The target is the mitochondrial 10 kDa heat shock protein from Neoptera: MASVATKFRPLFDRVLVKRLDAVKQSKGGIMLPESASKKIREATVIAVGPGARNQDGKPVPIDVNVGDRVLLPEYGGTAIQLDDDDSYTIFKESELLAKVE

The starting design is a 93-residue minibinder: SNSNKYFSRIMFFEFIADDSVDLEEMHRDLERLLEENGIESRLDMVLDWRKRPPGGARHYYIIVQSAEGLEDRIYRLIRDYMRRKYGIRIRRK

Backbone model:
Amino acid sequence: MASVATKFRPLFDRVLVKRLDAVKQSKGGIMLPESASKKIREATVIAVGPGARNQDGKPVPIDVNVGDRVLLPEYGGTAIQLDDDDSYTIFKESELLAKVE
Amino acid sequence: SNSNKYFSRIMFFEFIADDSVDLEEMHRDLERLLEENGIESRLDMVLDWRKRPPGGARHYYIIVQSAEGLEDRIYRLIRDYMRRKYGIRIRRK
């Protein structure tokens, strides 16, 4: 049902993720100005690319799956805005720091 | 690549291509084009899989992130390169 996943498909070794809502990350339910200046670093995988080709021309499969929870680097990625929602981002698989759950 | 760098501007360029185009090669060539012109950037490509042009072609977006003030220069460099090497028109979004 995600609108970005129904329109855009990442290529090569890219992974489309949706950053978690700031409310889910806030302790105590208060949004602070600091949270507005920093990106949420936990995200859910929405779509995965087919993998980049190796030197033999074969795709190297991506080792994350749709639905995985991942930890993102502090900076980077390519934001994709839909309907004023800027929580969608494309990363290379190798840029993801960790699977969380 | 510039995976951990901050960029203040993002641009989208749409194009149509069939499966004869090597998209990984195009991606590398476009990255090299910008680097050779002294432009620090991050360049990504995505497929718009909901659009189906005639003849088995697909819609793609080139997504470029860069510093402020480089938008028109980046557009012209990519436009001219895409036309020259691939015969492909891009649309600036």

The binder's second strand pairs with the target around Lys7, Phe8 and Arg9. Its first helix faces target Phe12 and Arg53, while its sheet reaches target Arg14, Gly77 and Thr78. All structures and binding outcomes here are computed predictions, not measurements. Each design modifies the parent, the best sequence up to that point.

## Position 4

Q: What does tyrosine in place of binder Asn4 do?

A: Predicted binding is about the same. In this loop, asparagine only grazes target Tyr75. The new ring and binder Tyr6 both rest against it, without evident benefit.

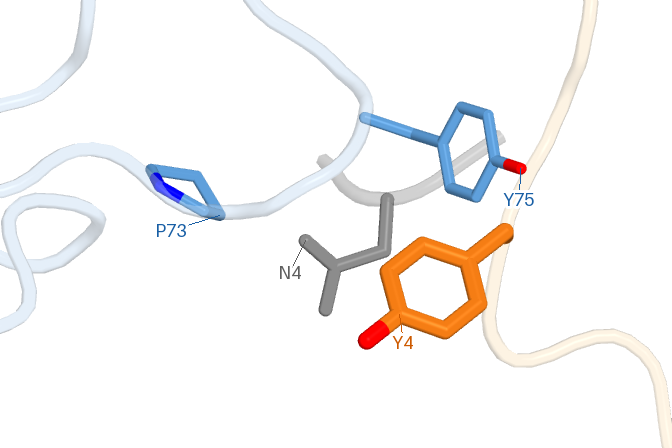
Tyrosine (orange) in place of Asn4 (gray), with target Pro73 and Tyr75 (blue). Dashes in these pictures mark polar contacts in a single prediction; a bond that most other predictions lack is treated as absent in the text.

## Position 10

Q: And tyrosine in place of Ile10, on the binder's first strand?

A: The design is predicted to bind more weakly. Tyrosine leans on target Ala79, which isoleucine hardly reaches, but binder Gln65 loses its hydrogen bonds and binder Met45 leaves target Phe12. The larger ring may unsettle the sheet's fit.

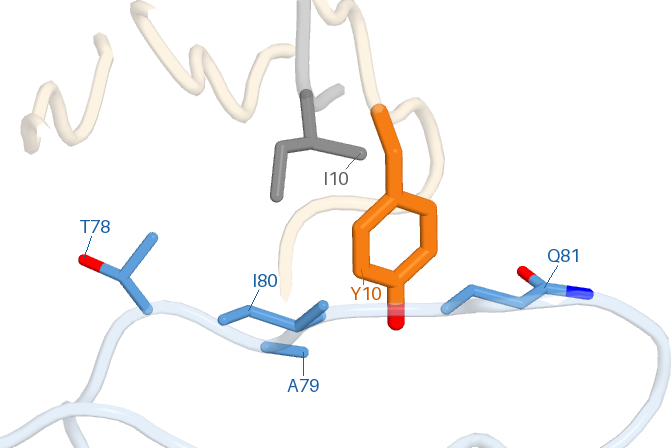
Tyrosine in place of Ile10, near target Thr78 and Ala79.

## Position 47

Q: How does glutamate in place of Leu47, on the binder's second strand, fare?

A: It is predicted to bind more tightly, and becomes the parent. Leucine lies against target Arg9, whereas glutamate forms a salt bridge with it and keeps the backbone hydrogen bond. Complementary charge probably helps.

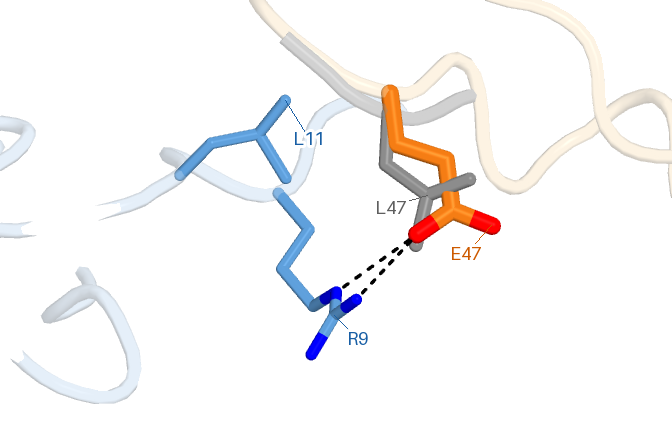
Glutamate in place of Leu47, with target Arg9 and Leu11.

## Position 27

Q: What follows from tyrosine in place of His27, on the binder's first helix?

A: Tighter binding is predicted, so Tyr27 joins Glu47 in the parent. Both rings contact target Phe12, but tyrosine also hydrogen-bonds to target Arg14, as the backbone of binder Leu43 now does.

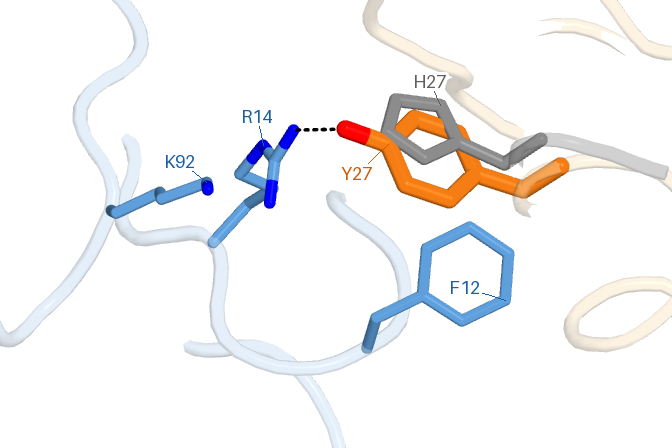
Tyrosine in place of His27, with target Phe12 and Arg14.

## Position 46

Q: What about arginine in place of Val46, on the binder's second strand?

A: This design is predicted to bind far more weakly. Valine lightly touches target Arg9, Pro10, Leu11 and Ile90, and a long, charged chain may not fit there. The new complex is too uncertain for its contacts to be read.

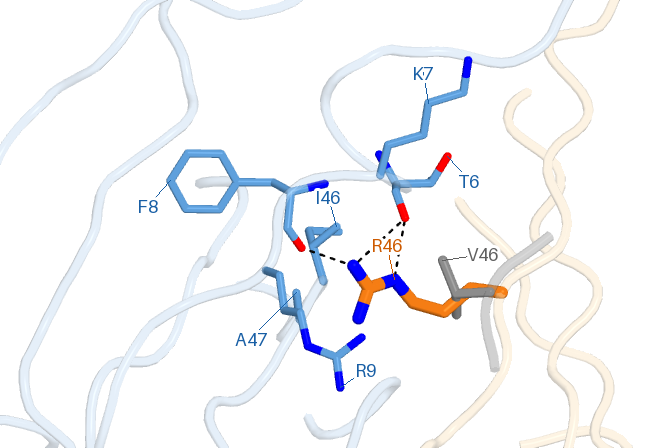
Arginine in place of Val46, with the parent overlaid on the new pose, near target Lys7, Phe8 and Arg9.

## Positions 42 and 50

Q: What if the binder has threonine in place of Arg42 and tyrosine in place of Arg50?

A: Predicted binding weakens. Strand position 42 gives up a hydrogen bond to target Thr78 and a salt bridge to target Glu95. Loop position 50 trades its bridge to target Asp83 for contact with target Ala2. Either replacement could be responsible.

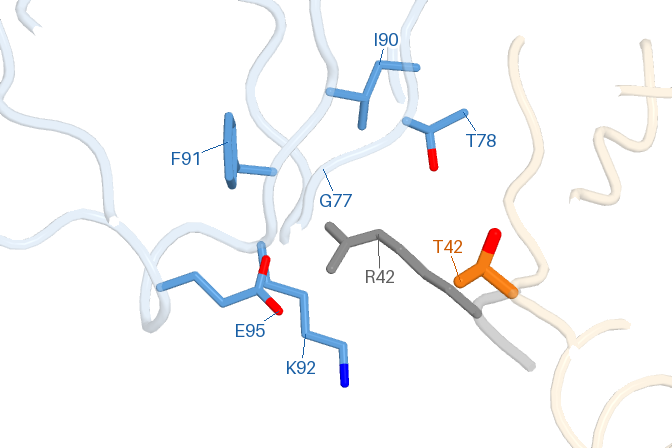
Threonine in place of Arg42, with target Thr78 and Glu95.

## Positions 12 and 24

Q: How does the binder respond to methionine in place of its Phe12 and phenylalanine in place of its Glu24?

A: Little changes in predicted binding. Strand position 12 loses only a faint contact with target Ala79. On the helix, Phe24 forfeits glutamate's polar bonds to target Arg53 but still lies against it and target Phe12, which may compensate.

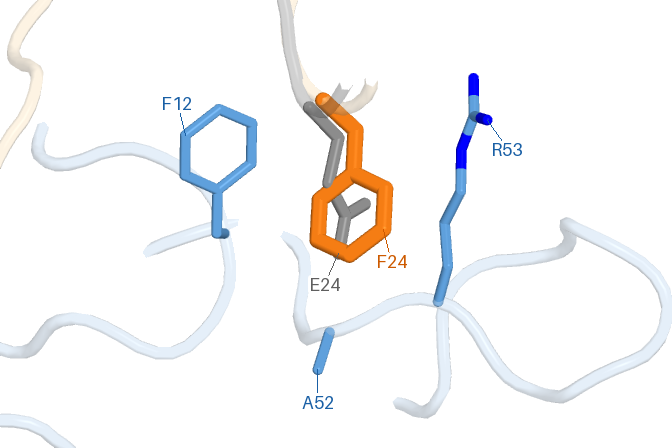
Phenylalanine in place of Glu24, with target Phe12 and Arg53.

## Positions 42 and 47

Q: What comes of lysine in place of binder Arg42, with tyrosine in place of Glu47?

A: The design is predicted to bind much like the parent. Salt bridges to target Glu95 and Arg9 disappear. Lysine still reaches target Gly77 and Thr78, and tyrosine covers target Arg9 and Leu11, perhaps offsetting the loss.

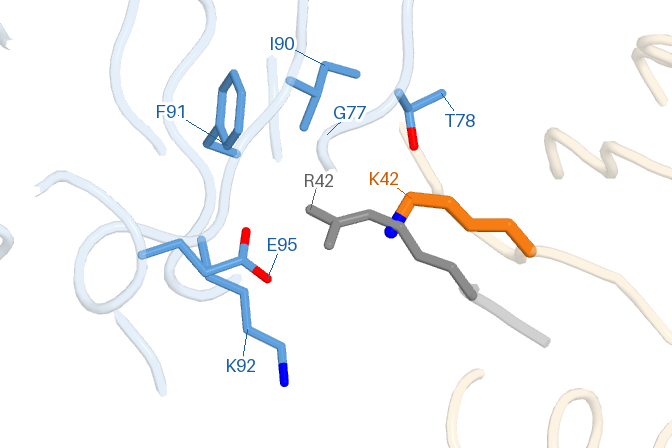
Lysine in place of Arg42, with target Gly77, Thr78 and Glu95.

## Position 65

Q: What does methionine in place of Gln65, on the binder's third strand, change?

A: Binding is predicted to be weaker. Glutamine hydrogen-bonds to target Thr78 and the backbone of target Gly77. Methionine still touches Thr78 but lacks the amide, suggesting that those bonds matter.

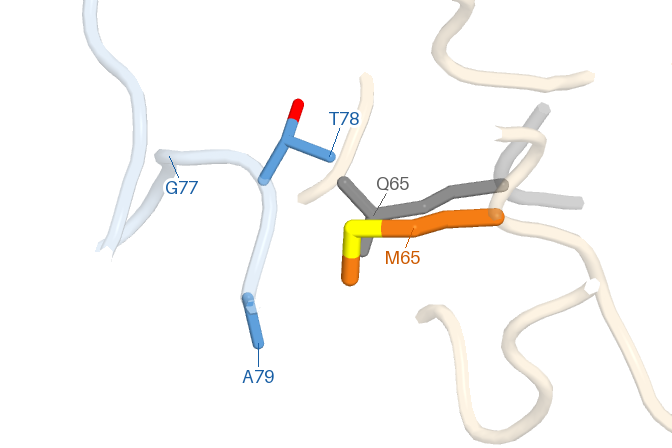
Methionine in place of Gln65, with target Gly77 and Thr78.

## Position 27

Q: What happens with aspartate in place of binder Tyr27?

A: Predicted binding holds steady. Aspartate keeps contact with target Phe12 but drops the hydrogen bond to target Arg14. Binder Glu31 gains a salt bridge to that arginine, possibly filling in.

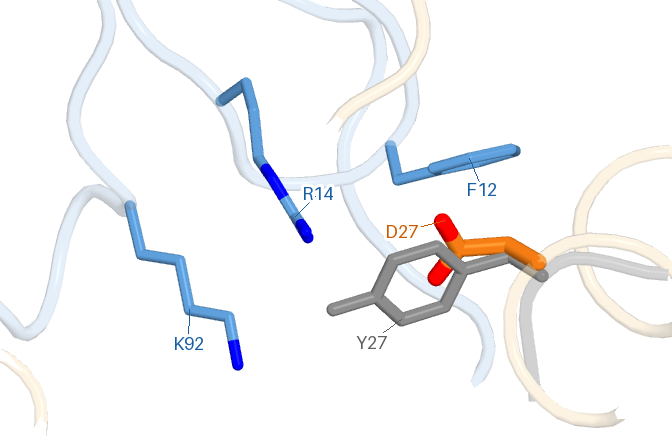
Aspartate in place of Tyr27, with target Phe12 and Arg14.

## Positions 24 and 50

Q: And serine in place of binder Glu24, with leucine in place of Arg50?

A: The prediction is about level with the parent. Binder positions 22 and 24 lose their salt bridges to target Arg53, and position 50 its bridge to target Asp83. Binder Asp48 gains one with target Lys7, though the contacts do not fully explain this tolerance.

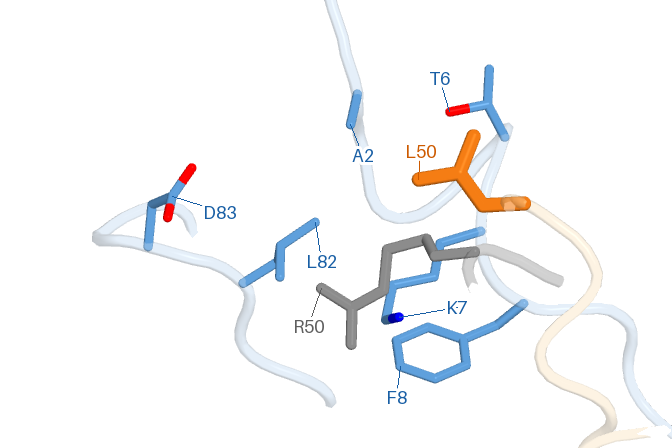
Leucine in place of Arg50, with target Lys7 and Asp83.

## Position 24

Q: What does alanine in place of binder Glu24 do alone?

A: The design is predicted to bind more weakly. Alanine scarcely reaches target Phe12 and loses target Ala52 and Arg53, while binder Asp22 also loses its bridge to Arg53. These losses may explain it, although the serine design tolerates similar ones alongside a second replacement.

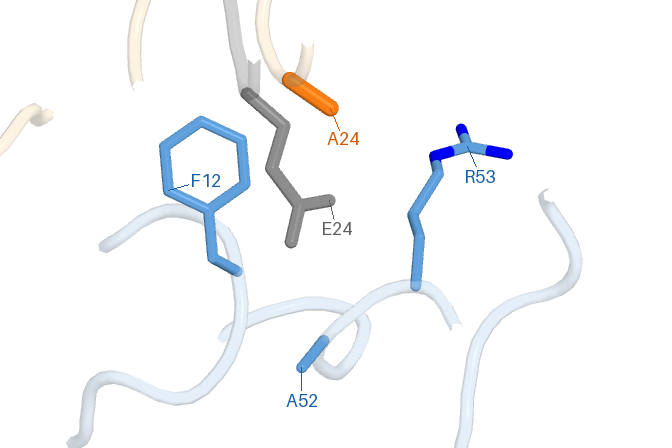
Alanine in place of Glu24, with target Phe12, Ala52 and Arg53.

## Position 27

Q: How does glutamate in place of binder Tyr27 compare?

A: It is predicted to bind about equally well. Contact with target Phe12 persists, and a salt bridge to target Arg14 replaces the hydrogen bond, apparently an even exchange.

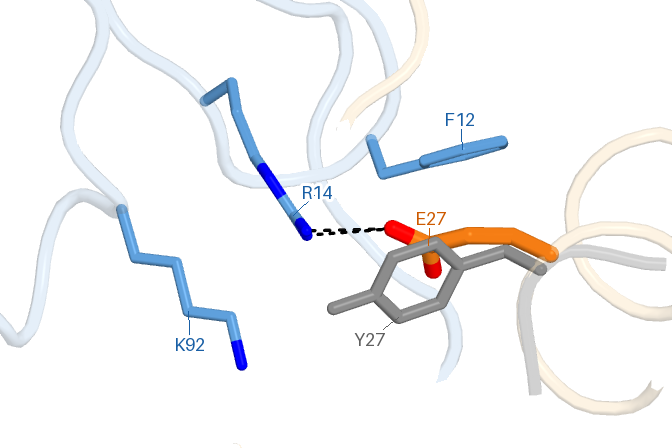
Glutamate in place of Tyr27, with target Phe12 and Arg14.

## Position 47

Q: What is the effect of arginine in place of binder Glu47?

A: Far weaker binding is predicted. The backbone hydrogen bond to target Arg9 survives, but the salt bridge does not. Repulsion between the two arginines is a likely cause.

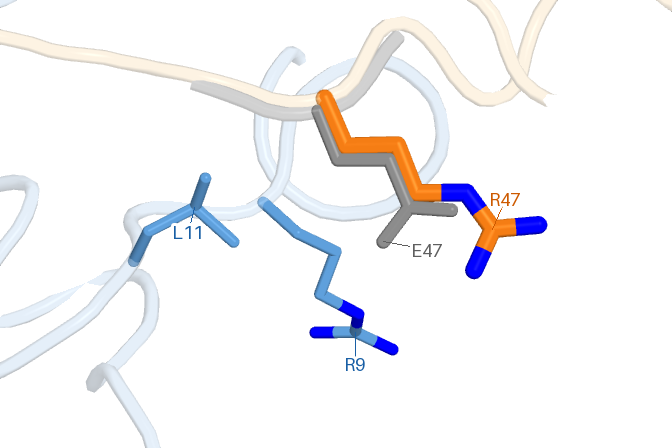
Arginine in place of Glu47, with target Arg9 and Leu11.

## Position 47

Q: And tyrosine in place of binder Glu47, by itself?

A: Predicted binding is essentially unchanged. Tyrosine also lacks the salt bridge, but keeps the backbone bond and lies across target Arg9 and Leu11. An aromatic surface seems able to substitute for charge pairing.

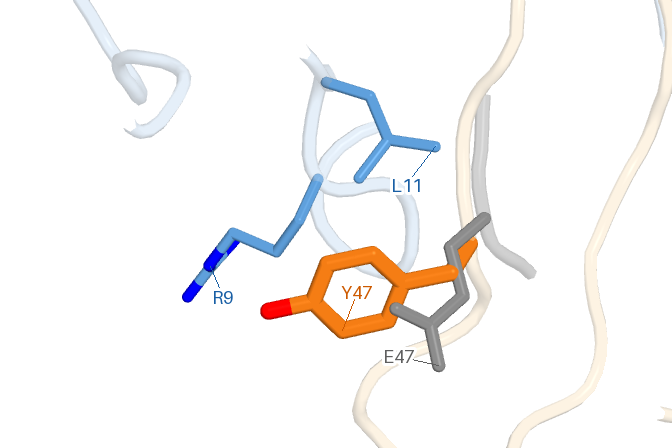
Tyrosine in place of Glu47, with target Arg9 and Leu11.

## Positions 45 and 50

Q: What about leucine in place of binder Met45, with tryptophan in place of Arg50?

A: Together they are predicted to weaken binding. On the strand, leucine keeps methionine's contacts with target Leu11 and Phe12. Tryptophan adds hydrogen bonds to target Thr6 but loses the bridge to target Asp83, and binder Gln65 sits less snugly on target Thr78. The two effects cannot be separated.

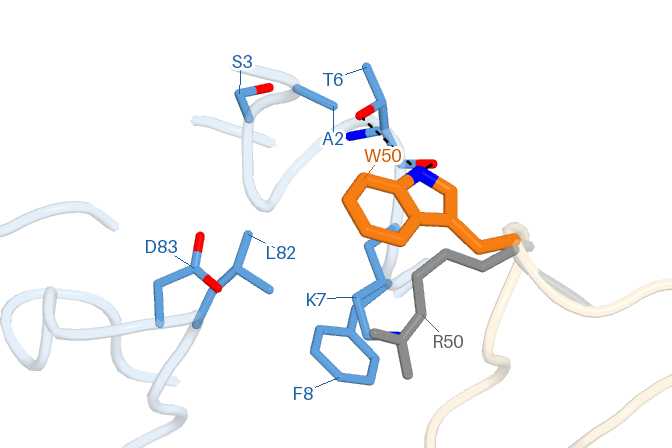
Tryptophan in place of Arg50, with target Thr6, Lys7 and Asp83.

## Positions 49 and 82

Q: What results from histidine in place of binder Trp49, with leucine in place of Met82?

A: The design is predicted to bind more tightly, and both replacements enter the parent. In the loop, histidine retains tryptophan's contacts with target Lys7 and Arg9 and adds a hydrogen bond to Arg9. Position 82, on the second helix, makes no lasting target contact either way, yet could contribute through the fold.

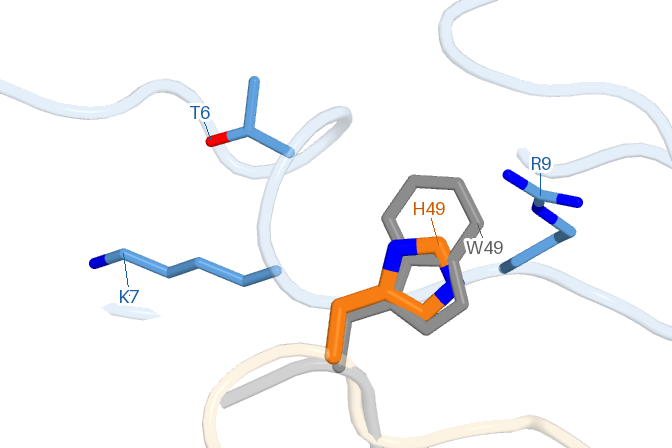
Histidine in place of Trp49, with target Lys7 and Arg9.

## Position 3

Q: What does asparagine in place of binder Ser3 bring?

A: The predicted binding hardly moves, plausibly because neither loop residue stays in contact with the target.

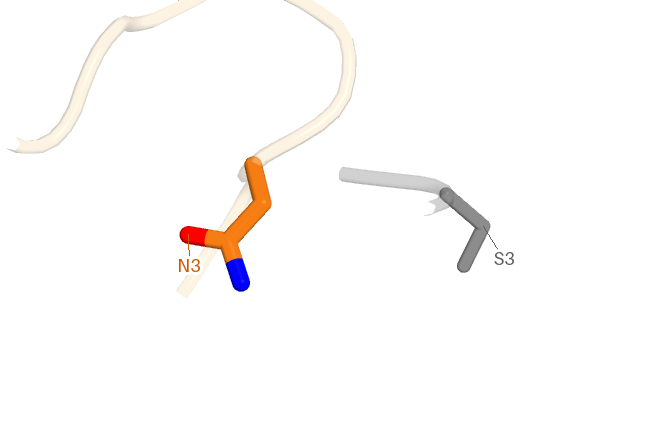
Asparagine in place of Ser3, with the parent overlaid on the new pose and no target residue near enough to draw.

## Positions 43 and 47

Q: How do isoleucine in place of binder Leu43 and phenylalanine in place of Glu47 fare?

A: Predicted binding stays about the same. Strand position 43 still bonds to target Arg14 through its backbone. Phenylalanine keeps the backbone pairing with target Arg9 and, like tyrosine, rests on target Arg9 and Leu11.

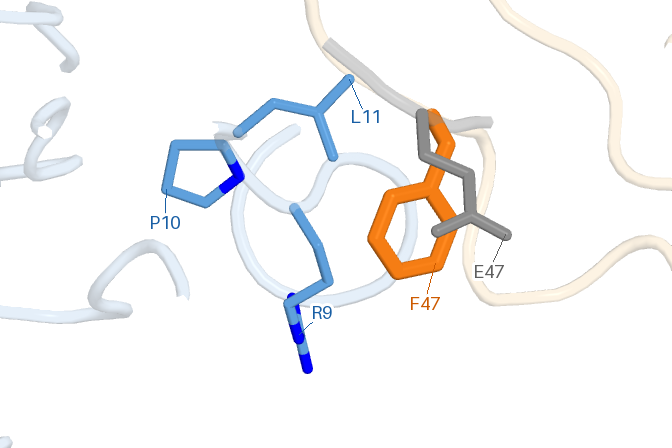
Phenylalanine in place of Glu47, with target Arg9, Pro10 and Leu11.

## What the predictions favor

The best design carries Tyr27, Glu47, His49 and Leu82. Its interface is confidently modelled, and it is predicted to bind far more tightly than the starting design.

Its sequence is: SNSNKYFSRIMFFEFIADDSVDLEEMYRDLERLLEENGIESRLDMVEDHRKRPPGGARHYYIIVQSAEGLEDRIYRLIRDYLRRKYGIRIRRK

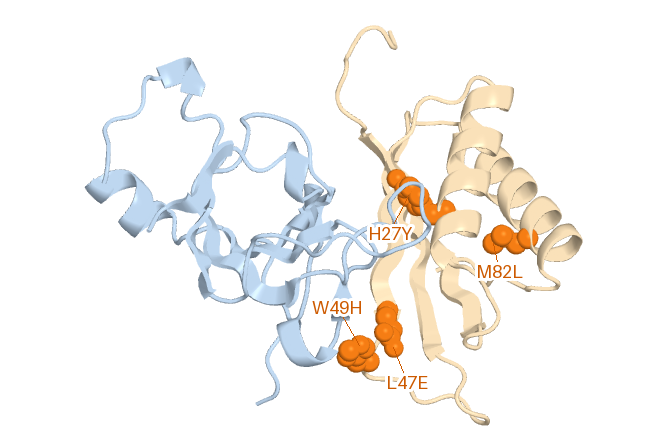
The final complex, with the target pale blue, the binder pale orange and the replaced side chains as orange spheres.

The predictions favor a binder whose backbone at positions 45, 47 and 49 pairs with target Leu11, Arg9 and Lys7. Glutamate suits binder position 47, though its salt bridge is absent from the final model and aromatic rings do about as well. Histidine at 49 is favored together with leucine at 82.

On the binder's helix, position 27 accepts tyrosine, glutamate or aspartate, each touching target Phe12 while it or a neighbor engages target Arg14. Glutamate at 24 is preferred to alanine beside target Arg53, although phenylalanine and serine are tolerated in paired replacements. Near target Gly77 and Thr78, the predictions favor a hydrogen-bonding glutamine at binder position 65 and, less certainly, a long basic side chain at 42.

Added contact at the margins brings no predicted gain. Above all, the predictions argue against arginine at binder positions 46 and 47, beside the target's positively charged Arg9.